Scientist: The surface our binder covers spans a helix and a neighboring strand of a PepSY domain-containing protein from Laribacter.

The target is MSPAPYAVALLAFSSTPVLADPPATPCTQAPRSEWMSDEKLLTAVRQQGYKLKRFDMERNCAEVEGWNAQGARVELRLDPTSARVVSCKYK

The starting minibinder is EDKYEVAYIFKKIFLKKNGAMDVFKSKKGRKAAFEVFKKQAKDMGWDDEAEEVARIGVDLLYEEVKENA

Colleague: The target offers a hydrophobic patch, L42, L52 and F55, bordered by acidic D38, E39 and D56 and basic R46, K53 and R54. All structures and binding effects here are computed, with none tested experimentally.

Scientist: Following K16Y/K17N/G45D, how does the binder compare with the start?

Colleague: It is predicted to bind worse, so we keep the start. The lysines form salt bridges with target D38 and E39, which neutral replacements cannot. That may explain the loss, though the variant has no reliable pose.

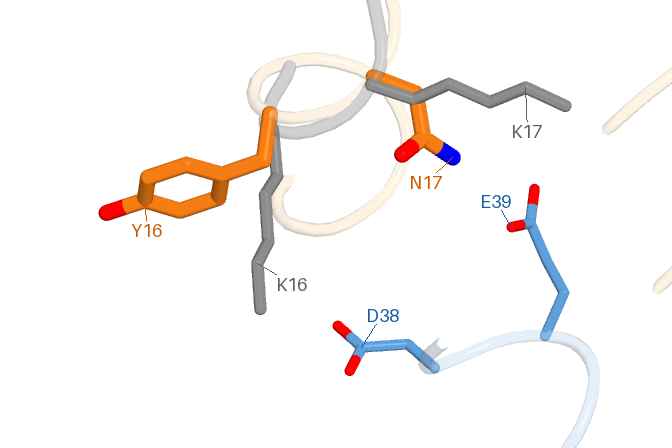
K16Y/K17N on the earlier pose near target D38 and E39, with old side chains gray, new ones orange and target residues blue. In every panel, a dashed line is a polar contact in that particular model; the text goes by what most predictions agree on, which may be fewer bonds.

Scientist: What's the effect of V36R/W46Y?

Colleague: Strongly positive in the predictions, making this the best design so far. The loop's tryptophan lies against target K51 and W67 and hydrogen-bonds to the L52 backbone; tyrosine rests on target R46 instead. Binder D2 switches its salt bridge from target K53 to R46, and binder I9 reaches target L42. The new arginine makes no steady contact, but either edit could contribute.

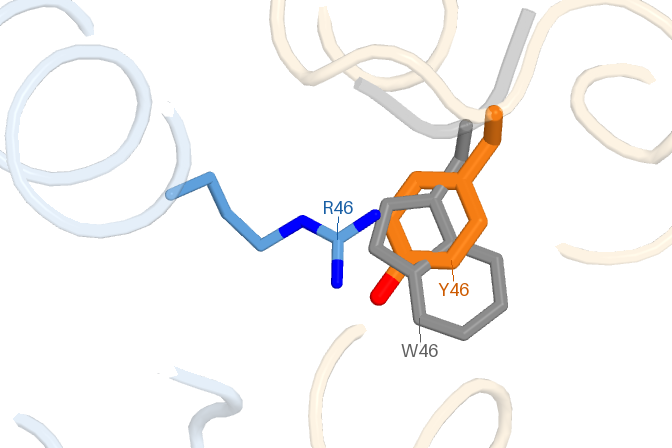
W46Y beside target R46, with the old binder laid onto the new pose.

Scientist: Would adding E1Q/K12R make a stronger or weaker binder?

Colleague: Much weaker, by prediction. Binder E1 only grazes target K51, but K12, on helix 1, pairs with target D56 and hydrogen-bonds to the F55 backbone. Arginine keeps the charge, so its broader tip may fit poorly, although the variant's placement is uncertain.

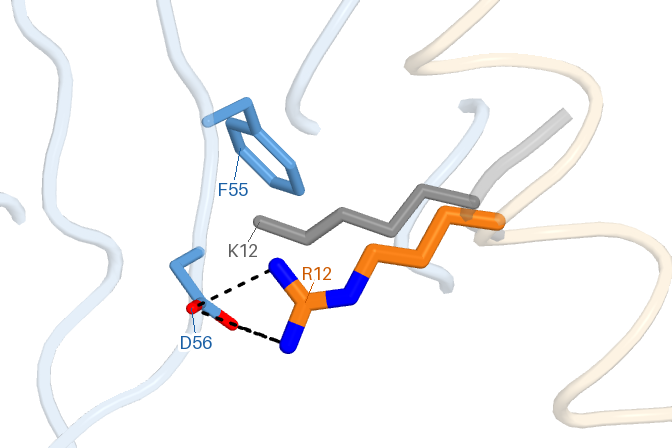
K12R beside target F55 and D56.

Scientist: With E5N/I13V/Q40L, does the binder hold on differently?

Colleague: Yes, it is expected to hold better, and all three edits carry forward. Asparagine keeps glutamate's contact with target K53. Valine stays against target D38 and F55 but leaves L42. Leucine, on helix 3, still touches target E39, giving up glutamine's hydrogen bonds to that residue's backbone and to T43. Binder I9 gains target L52, and binder Y46 gains a hydrogen bond to target R46, suggesting that the whole face seats better.

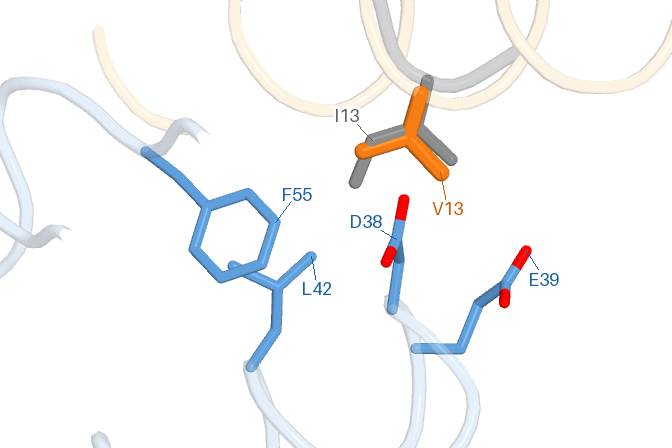
I13V among target D38, E39, L42 and F55.

Scientist: How does N5Q/M44V compare with that design?

Colleague: Predicted binding is far worse. Glutamine hydrogen-bonds to target K53, where asparagine simply packs. Methionine spans target L42, T43 and R46, while valine touches L42 and L52. Binder I9 loses target L42, V13 loses target F55, and Y46 loses its hydrogen bond, so the shorter side chain may unsettle the interface.

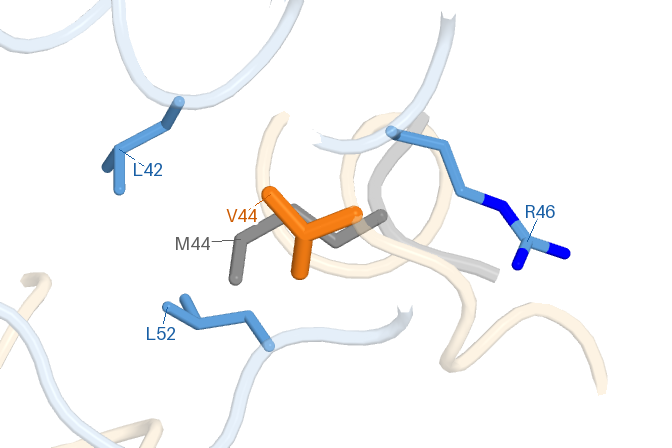
M44V near target L42, R46 and L52, with the old binder laid onto the new pose.

Scientist: Briefly, what's the effect of V13L/L40M?

Colleague: Strongly negative, as modeled. Leucine still meets target D38 and F55, and methionine still meets E39. Binder N5 gains a hydrogen bond to the backbone of target L52, but binder I9 loses that residue. Perhaps the longer side chains shift helix 1.

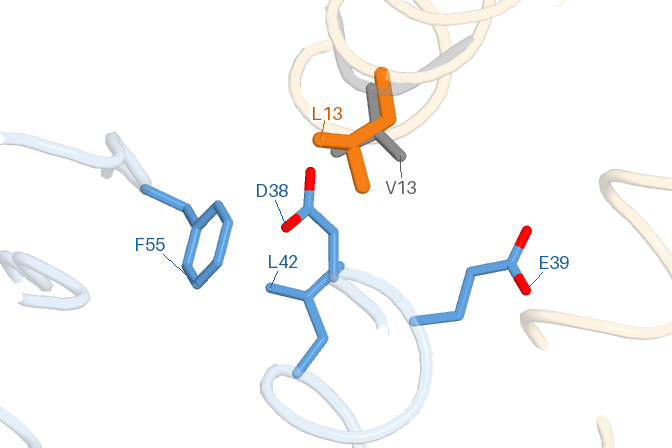
V13L among target D38, E39, L42 and F55.

Scientist: Stronger or weaker with N5D/V13Y?

Colleague: Much weaker in the predictions, with no dependable pose. Aspartate might seem suited to target K53, but tyrosine may crowd the spot valine fills against target D38 and F55. Their effects can't be separated.

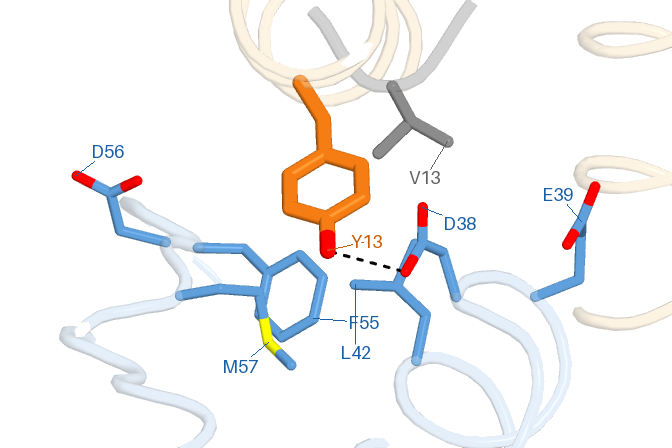
V13Y near target D38, L42, F55 and M57.

Scientist: Does I9Y/Y46Q change the hold?

Colleague: Yes, the modeled hold drops sharply, and no clear pose emerges. Binder I9 sits centrally among target L42, L52, R54 and F55, where tyrosine may be too bulky. Glutamine also removes the ring lying against target R46.

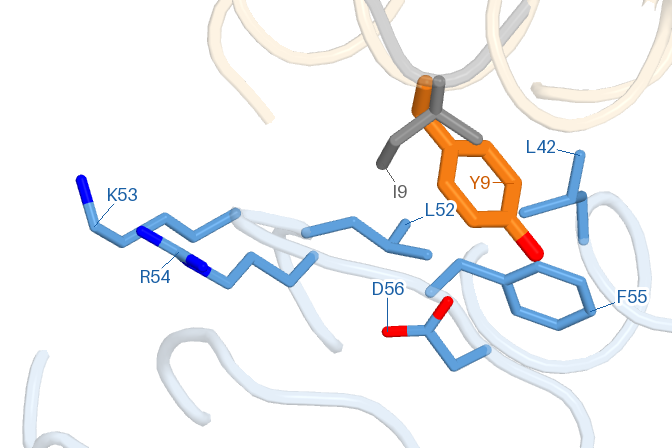
I9Y on the earlier pose, near target L42, L52, R54 and F55.

Scientist: Following F24I/E51D, how does binding compare?

Colleague: It is predicted to improve, giving a new best design so far. These positions, on helices 2 and 4, make no steady target contact before or after, and binder M44 loses target T43. The contacts don't explain the gain.

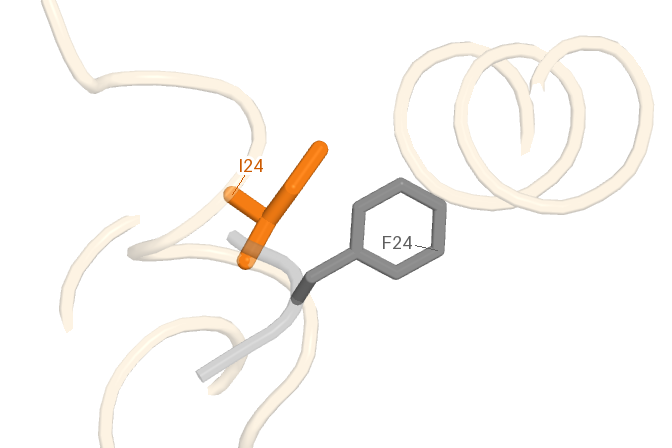
F24I, with the old binder laid onto the new pose and no target residue nearby.

Scientist: What effect does N5K/L40M/Y46W have?

Colleague: A strongly negative one on computed binding, leaving the pose unresolved. Lysine may repel target K53, methionine replaces the leucine against target E39, and tryptophan may not reproduce tyrosine's packing and hydrogen bond with target R46.

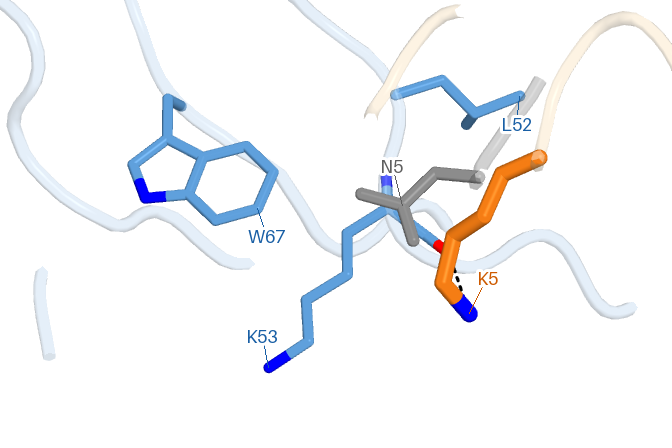
N5K near target L52, K53 and W67.

Scientist: Would you call R36Y/M44Q/Y46E stronger or weaker?

Colleague: Far weaker by prediction, with no trustworthy placement. In the best design so far, binder R36 forms a salt bridge with target E39, M44 covers target L42 and R46, and Y46 also engages that arginine. Losing a charge pair and two packing surfaces probably outweighs any attraction between the glutamate and target R46.

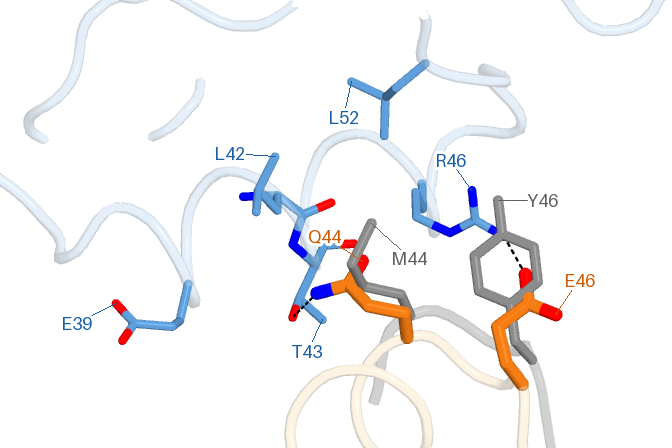
M44Q/Y46E near target L42, T43, R46 and L52.

Scientist: Does D47E/A69Q hold on any differently?

Colleague: Not really; predicted binding is about the same, and the edits aren't kept. Neither position, on helix 4 or at the binder's tail, steadily touches the target in either form.

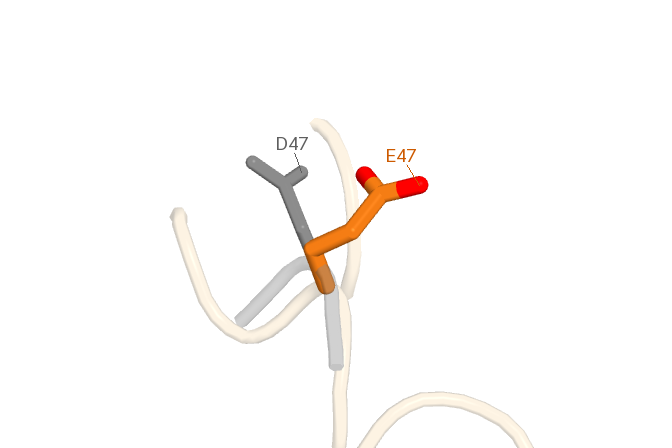
D47E, with no target residue close enough to draw.

Scientist: How does K16G/Y46A compare?

Colleague: It is expected to bind far worse, and its pose is uncertain. Glycine removes the salt bridge to target D38 and may loosen helix 1, while alanine lacks the ring and hydroxyl that tyrosine offers target R46.

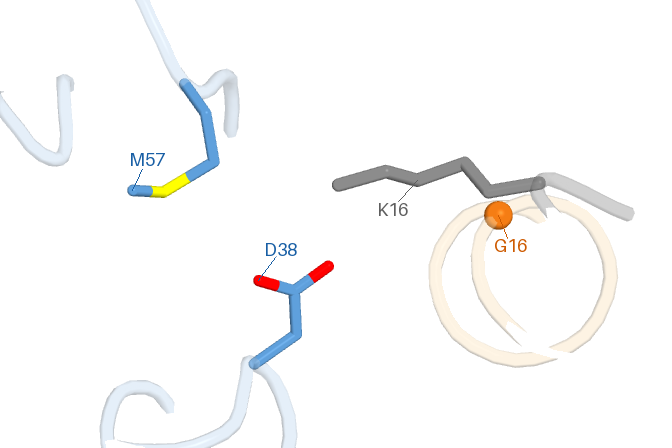
K16G on the earlier pose, near target D38 and M57.

Scientist: And the effect of L40K/D43Q?

Colleague: Strongly negative in the model, without a settled pose. Leucine rests on target E39, while aspartate only brushes target T43. Lysine could in principle pair with that glutamate, so leucine's packing may matter more than added charge, though neither edit appears alone.

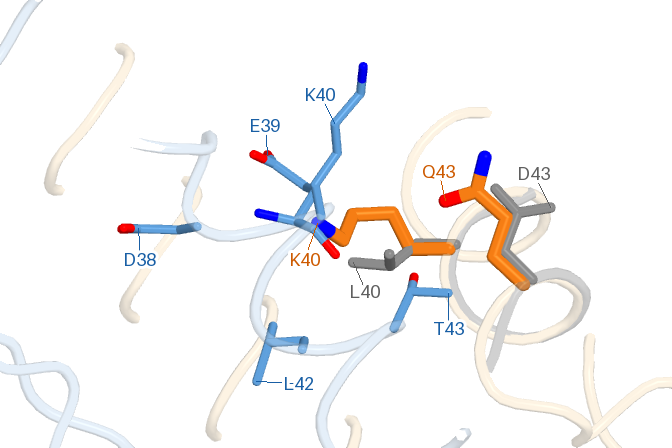
L40K/D43Q on the earlier pose, near target E39, L42 and T43.

Scientist: Is N5L/Y46I a stronger or weaker binder?

Colleague: Much weaker, the predictions say, and it can't be placed reliably. Asparagine and tyrosine meet target K53 and R46, respectively. Purely hydrophobic replacements may suit that charged edge poorly, and isoleucine's side chain cannot hydrogen-bond.

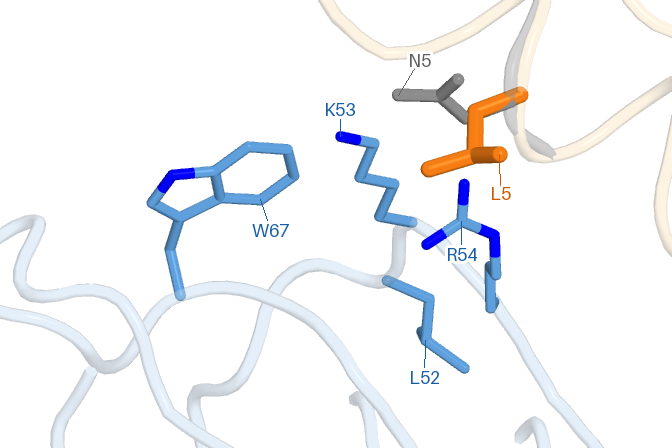
N5L on the earlier pose, near target L52, K53, R54 and W67.

Scientist: If we swap in V13I/R36M, does the hold change?

Colleague: Yes, it is predicted to weaken greatly. Methionine loses the salt bridge to target E39. Isoleucine keeps target D38 and F55 and adds E39, but binder I9 loses target L52, as in the variant carrying V13L. Both lost charge and added bulk may contribute.

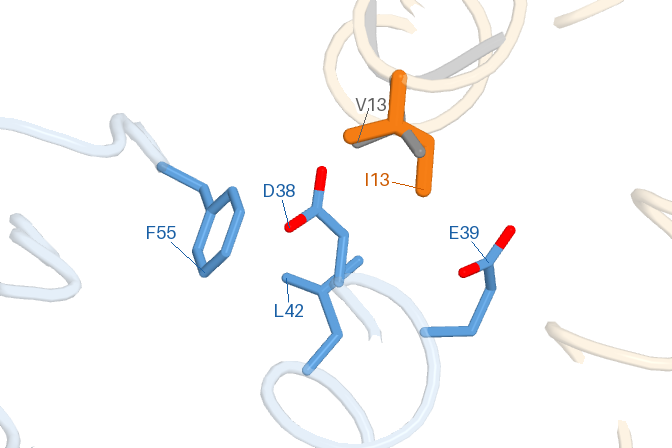
V13I among target D38, E39, L42 and F55.

Scientist: Which design is best overall?

Colleague: The one combining V36R/W46Y, E5N/I13V/Q40L and F24I/E51D. It has a confidently modeled interface and is predicted to bind far better than the start.

Its sequence is EDKYNVAYIFKKVFLKKNGAMDVIKSKKGRKAAFERFKKLAKDMGYDDEADEVARIGVDLLYEEVKENA

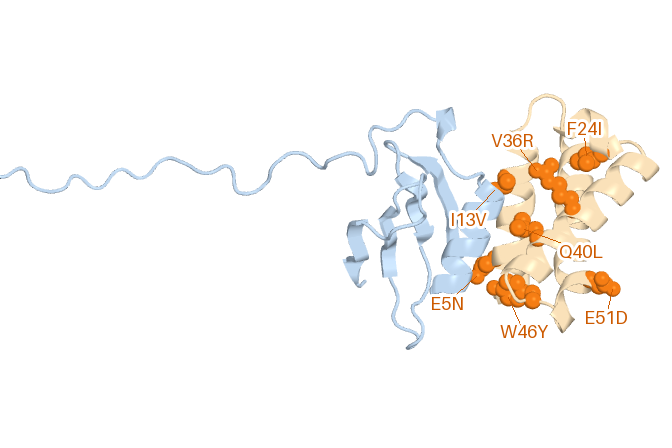
The final complex, with the target pale blue, the binder pale orange and side chains that differ from the start as orange spheres.

Scientist: So what does this target want from a binder?

Colleague: The predictions favor a closely fitted hydrophobic center, with binder I9, a small V13 and a long M44 covering target L42, L52 and F55. Around it, they favor positive binder K12, K16 and R36 opposite target D56, D38 and E39, respectively, with binder L40 also against that glutamate. On the basic edge, they favor a small, neutral, polar N5 against target K53, and Y46 packing and hydrogen-bonding with target R46.

Because the edits come in groups, each preference is an inference. Still, the predictions argue against enlarging binder positions 9 or 13, shortening M44, replacing Y46, or removing the positive charges facing the target's acidic rim.